User: The target is a YCII-related domain-containing protein from Gammaproteobacteria: MKQYAVVAYDYTDAEAIDRRIAHREAHLEGLRQLARQGHFLSGGAILNEEGKMIGSNAHFLFADRQALDAWLATEPYMTGRVWEDVNIREVRLFDPHG

The starting design is an 84-residue minibinder: DLERAARRLRRALEPYLRGGSPEDRKRALEAFYRFVYAARDAGLSPEELRRRFLAAARSIDPSGPEGSAEEALDRFERELRNDQ

Predicted starting complex, target first:
Amino acid sequence: MKQYAVVAYDYTDAEAIDRRIAHREAHLEGLRQLARQGHFLSGGAILNEEGKMIGSNAHFLFADRQALDAWLATEPYMTGRVWEDVNIREVRLFDPHG
Amino acid sequence: DLERAARRLRRALEPYLRGGSPEDRKRALEAFYRFVYAARDAGLSPEELRRRFLAAARSIDPSGPEGSAEEALDRFERELRNDQ
Repeated sequence: MKQYAVVAYDYTDAEAIDRRIAHREAHLEGLRQLARQGHFLSGGAILNEEGKMIGSNAHFLFADRQALDAWLATEPYMTGRVWEDVNIREVRLFDPHG
Repeated sequence: DLERAARRLRRALEPYLRGGSPEDRKRALEAFYRFVYAARDAGLSPEELRRRFLAAARSIDPSGPEGSAEEALDRFERELRNDQ
């Protein structure tokens, strides 16, 4: 299993916030399901200096990049055009609990 | 725009604060989310945002307990902070 950092930034058009709100429940429930399966490790919203949500940051555990990409293709913020710019890197996360 | 988001928030808060359904809570939370988004675009501080929410909530039930307005705000802020 490999660890991935995903940094995603939202579309900035006038309707982008409406799409984020419309897909929010499905997005969060999908992440809760991944967490129960051990695939979602941590994450949250990215904020600008005014405290506005402009994207998302997350850490995932998948067998490889292909498995992560397959999941992203079904992710509500991808299919709903909430996330515009998605950056993915393999990482090694520190576990402070051992 | 902020004034439109504030009006929609006031309208969504009323059924929720008067003992509304889970759907009323959902609509109020969505209106709150839009209000926060508009408030940040307009440069409102967290303190200014809190004051506007509480003013709207208290005006809907001016005879109700103050705790219900503050409790609603605290609940909605926790939901927003636990976001992805």

How does it sit?

Model: Its second helix lays E30, Y33, R34 and Y37 over the target's I17 and I21, while K26, R34 and D41 form salt bridges with target E25, D18 and K52. Binder E79, in the fourth helix, and D83, in the tail, pair with target R24, and the terminal Q84 reaches the target's strands. All structures and changes in binding described here are predictions, not measurements.

User: What does K26Q/Y33Q/N82L do?

Model: Computed binding goes down sharply. The binder gives up its charge facing target E25 and its ring against I21, R24 and M53, whereas its N82 only grazed the target. No replacement can be blamed individually.

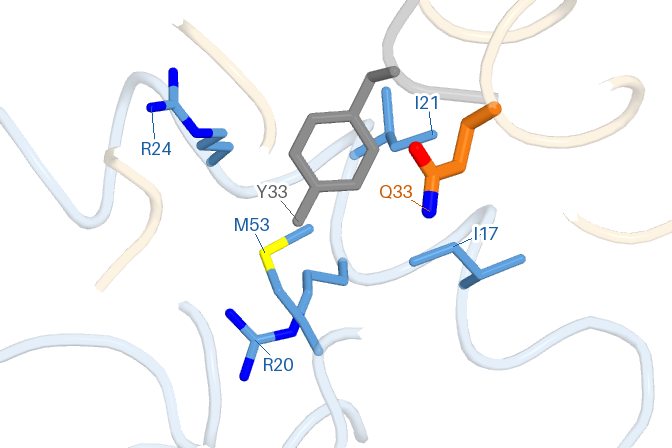
Y33Q, with the old side chain gray, the new one orange, and target residues including I21, R24 and M53 blue. Throughout, dashed lines are the polar contacts of just the one model drawn; a bond that most other predictions lack is treated as absent in the text.

User: And Y33E alone?

Model: Predicted binding is greatly reduced, and no reliable pose emerges. Tyrosine covered target I21, M53 and part of R24, a largely greasy surface that a shorter, charged glutamate probably suits poorly.

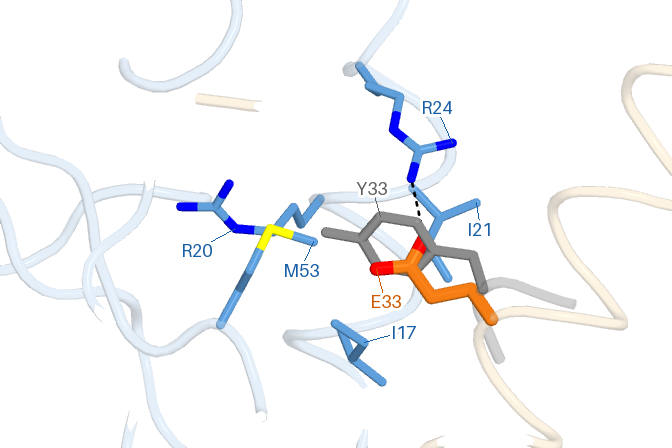
Y33E beside target I21, R24 and M53.

User: What about R34A/Y37L/R40K?

Model: It is a far poorer predicted binder. Three second-helix contacts are at stake together: the salt bridge to target D18, the packing against I17 and K52, and a hydrogen bond to the E50 backbone.

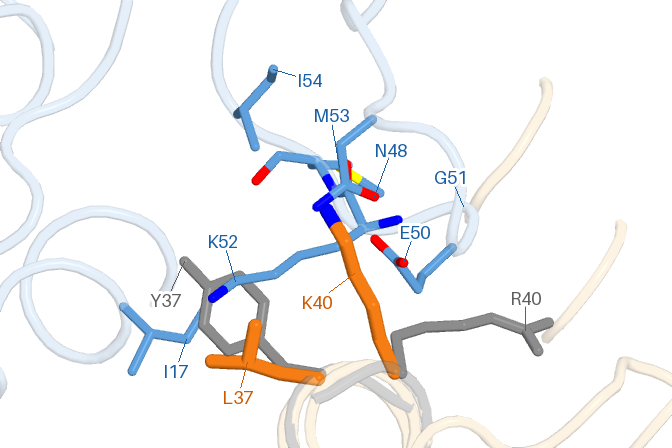
R40K and Y37L, overlaid on the earlier pose, near target I17, E50 and K52.

User: How does Y33E/Y37R/D83S fare?

Model: It is predicted to bind much more weakly. Y33E is already damaging alone, and this design also removes a second ring and the tail's charge pairing with target R24.

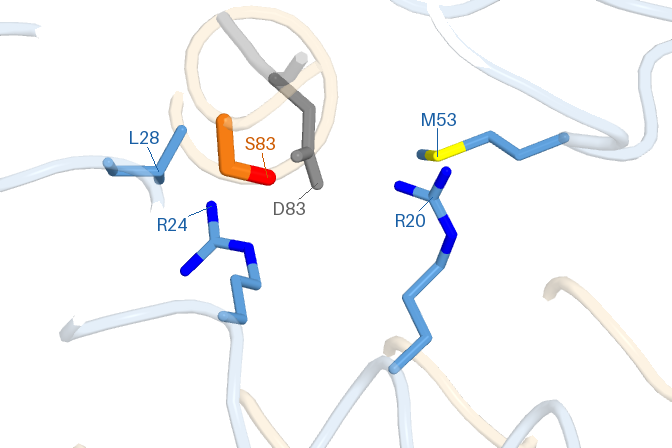
D83S, overlaid on the earlier pose, near target R20, R24 and M53.

User: What happens with R34L?

Model: Computed binding goes down. Arginine both lay against target I21 and paired with D18. Leucine could supply only the packing, which suggests that the charge matters.

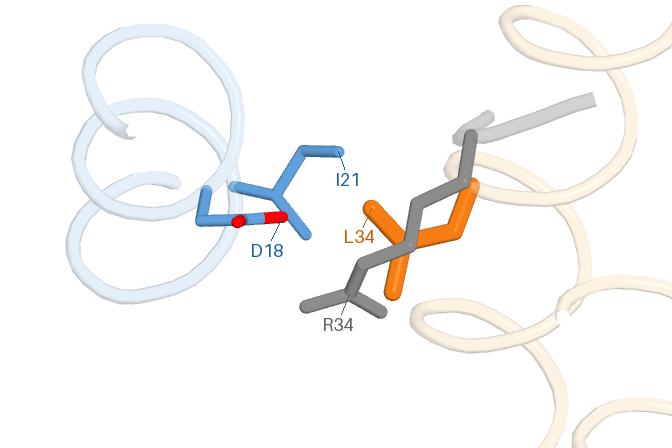
R34L beside target D18 and I21.

User: And D74S?

Model: Predicted binding is essentially unchanged. Neither side chain at this fourth-helix position keeps a lasting contact with the target. The start remains the incumbent, the design to beat.

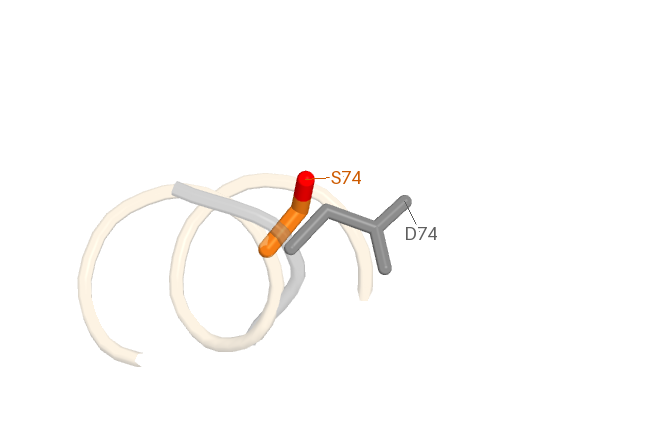
D74S, with no target residue close enough to draw.

User: What of R34F/Y37R/D83S?

Model: The combination is predicted to diminish binding greatly. Phenylalanine and serine cannot keep the salt bridges to target D18 and R24, which may loosen the binder's helix and tail at once.

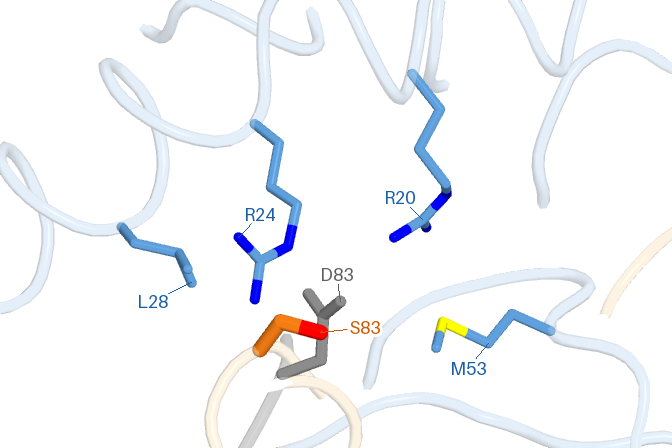
D83S on the earlier pose, beside target R20, R24 and M53.

User: And Y37R by itself?

Model: Computed binding goes down steeply. Tyrosine rested against target I17 and K52. The variant cannot be placed with confidence, but arginine plausibly covers the isoleucine less well and repels the lysine.

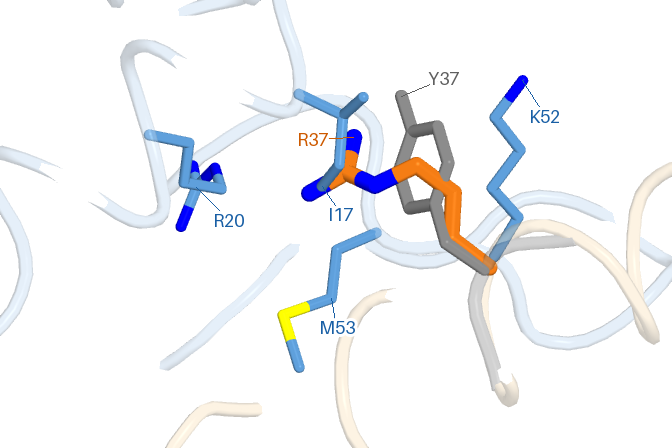
Y37R on the earlier pose, beside target I17 and K52.

User: How about K26R/R34F/Y37R?

Model: This is a much poorer predicted binder. K26R keeps a positive charge for target E25, but the pairing with D18 is forfeited, and Y37R alone could account for a large drop.

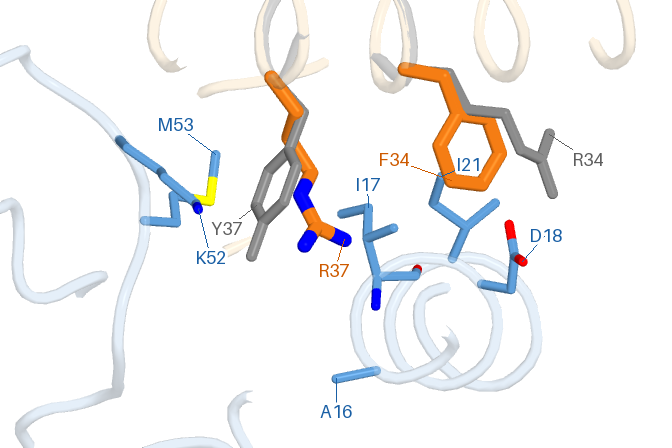
R34F and Y37R on the earlier pose, near target I17, D18, I21 and K52.

User: What does A31M do?

Model: Predicted binding is reduced. This second-helix alanine has no steady contact with the target, and the variant's placement is uncertain, so the contacts do not explain the loss.

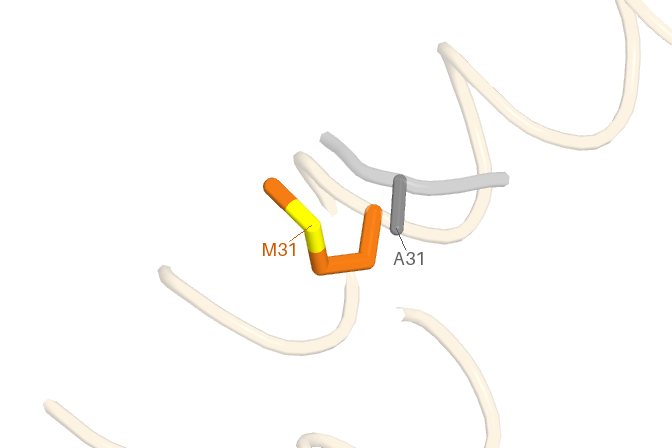
A31M, with no target residue near enough to show.

User: And D83L?

Model: It is predicted to bind far more weakly. Aspartate paired with target R24, touched M53 and made a backbone hydrogen bond to A45. Leucine has the same backbone groups, so the missing charge is a likely cause.

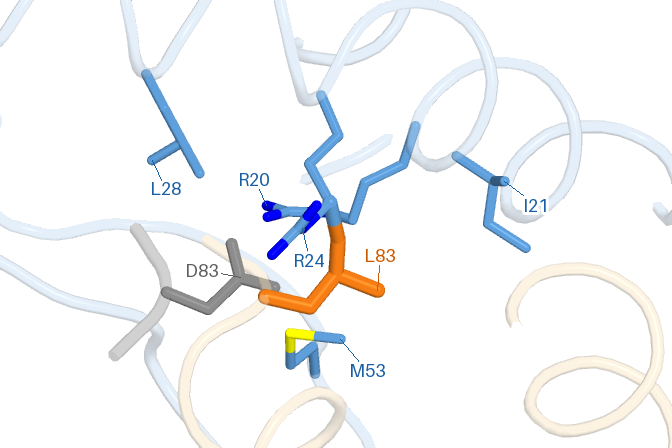
D83L among target R20, R24 and M53.

User: What about K26H/Y37E/D83W?

Model: Predicted binding is heavily reduced. Mostly neutral histidine is a weaker partner for target E25, glutamate offers little to I17, and bulky tryptophan cannot form a salt bridge with R24. Any of these may contribute.

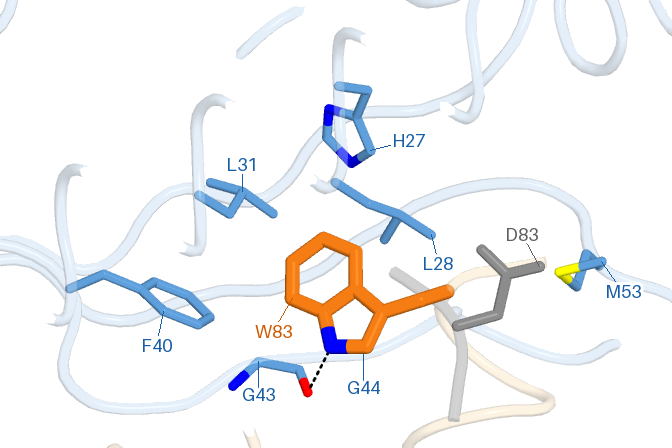
D83W near target H27, L28, L31 and M53.

User: How does Y37V/E79S/Q84A fare?

Model: Computed binding goes up, and this becomes the incumbent. Binder V37 keeps target I17 but loses K52, and S79 holds target R24 only through a backbone hydrogen bond. A84 retains backbone bonds to target H27 and S56 and contact with G44, shedding glutamine's other contacts.

Elsewhere, binder D83 gains a salt bridge to target R20, N82 gains a backbone bond to target R24, and R40 shifts its hydrogen bond from target E50 to G51. A better-seated tail may outweigh the losses, but no single replacement can be credited.

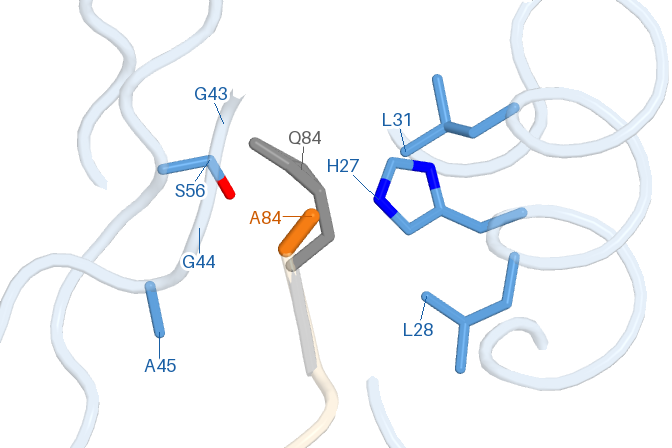
Q84A beside target H27, G44 and S56.

User: From there, what does R34L/R40I/A84S do?

Model: It is predicted to diminish binding severely. R34L, unfavorable earlier, removes the partner of target D18. Isoleucine cannot reproduce arginine's hydrogen bond to target G51, and serine makes the binder's tip more polar.

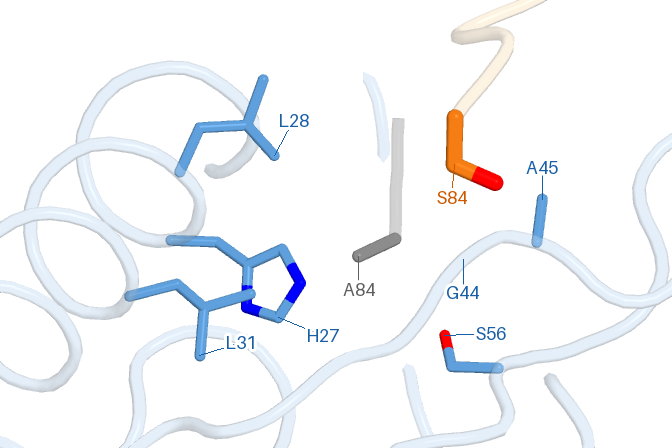
A84S on the earlier pose, near target H27, L31 and S56.

User: And K26Y/E30F/N82I?

Model: Computed binding goes down a long way, leaving no dependable pose. The salt bridge to target E25 is sacrificed, phenylalanine may crowd target I21, and branched isoleucine might disturb the tail's backbone bond to target R24.

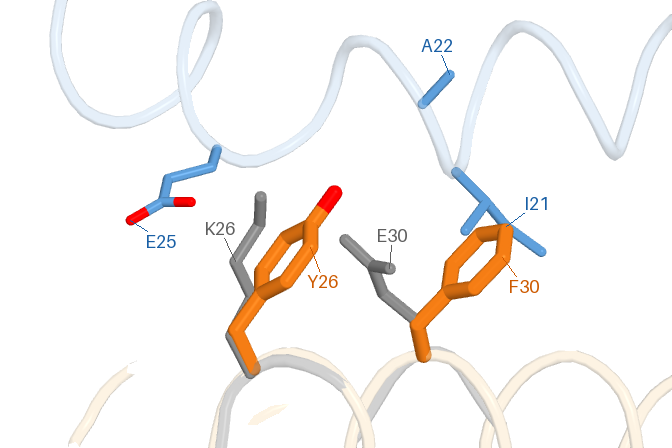
K26Y and E30F on the earlier pose, facing target I21, A22 and E25.

User: What about A84V?

Model: Predicted binding is improved, making this the incumbent. Valine keeps alanine's contacts, reaches target L31 and adds a backbone hydrogen bond to R20, although binder Y33 loses touch with target M53. The extra methyl groups probably fill hydrophobic space that alanine leaves empty.

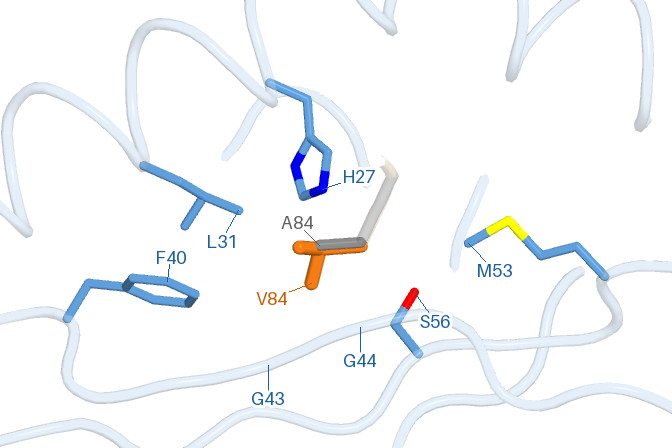
A84V among target H27, L31, G44 and S56.

User: How does V37F/D41N/V84E compare?

Model: It is predicted to bind much more weakly. A charge where valine met target L31 is plausibly costly, and phenylalanine changes the fit against target I17. Binder D41 only brushed target K52 beforehand.

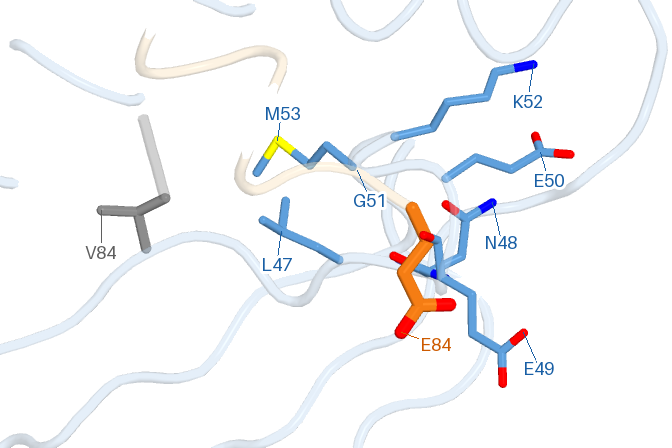
V84E on the earlier pose, with target E50, K52 and M53.

User: And Y33E/R34F/V84Q?

Model: Predicted binding is greatly reduced. The binder loses its ring over target I17, I21 and R24 and its salt bridge to D18, while its tip reverts to glutamine. The result agrees with Y33E alone.

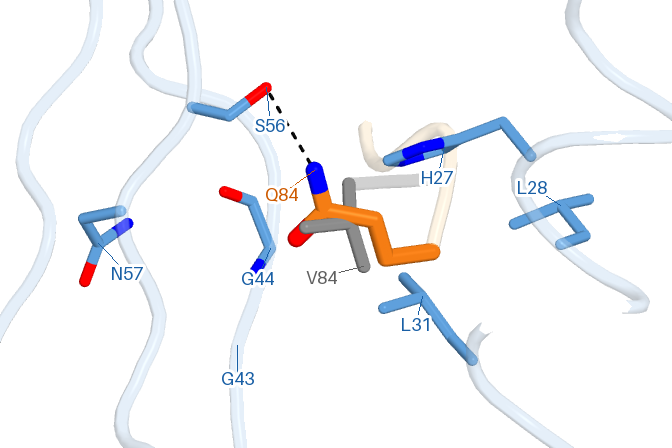
V84Q near target H27, L31, S56 and N57.

User: What does L29F/R40V/S79E do?

Model: It is predicted to boost binding and becomes the incumbent. On the second helix, F29 rests against target R24, which leucine hardly reached, and V40 meets target E50, where arginine had only skimmed G51 and K52. Binder E79 restores its salt bridge to target R24. Enclosing that arginine more fully may help, though the three effects are not separated.

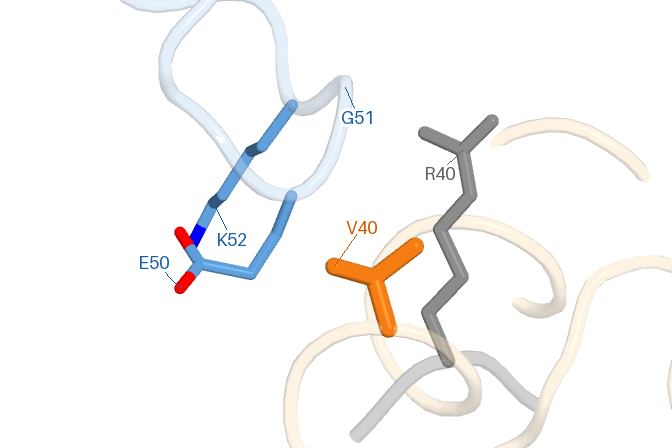
R40V beside target E50, G51 and K52.

User: Which design ranks highest overall?

Model: The one carrying L29F/Y37V/R40V/Q84V, a far better predicted binder than the start: DLERAARRLRRALEPYLRGGSPEDRKRAFEAFYRFVVAAVDAGLSPEELRRRFLAAARSIDPSGPEGSAEEALDRFERELRNDV

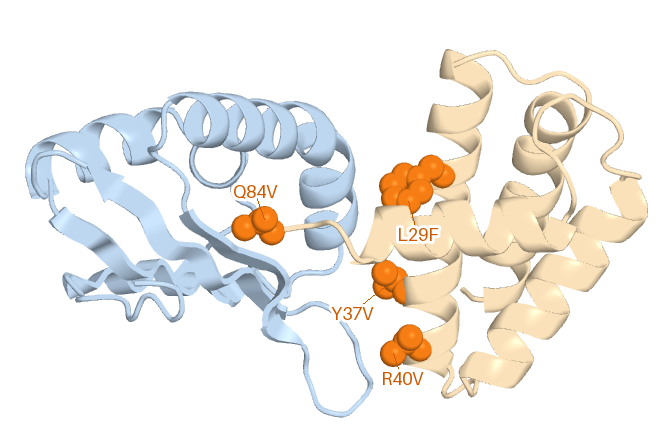
The whole final complex, with the target pale blue, the binder pale orange and side chains that differ from the start as orange spheres.

User: What does this target want from a binder?

Model: The predictions favor hydrophobic cover for target I17 and I21, from tyrosine at binder position 33 and an uncharged residue such as valine at 37, with arginine at 34 pairing with target D18. In the tail, they favor aspartate at 83 for target R20 and R24, and a compact hydrophobic valine at 84 against target L31, its backbone hydrogen-bonded to the target. Binder K26, F29, V40 and E79 fit the best design, but their support comes only from combined replacements.

The predictions argue against glutamate at 33, arginine at 37, methionine at 31, and trading the charges at 34 or 83 for leucine.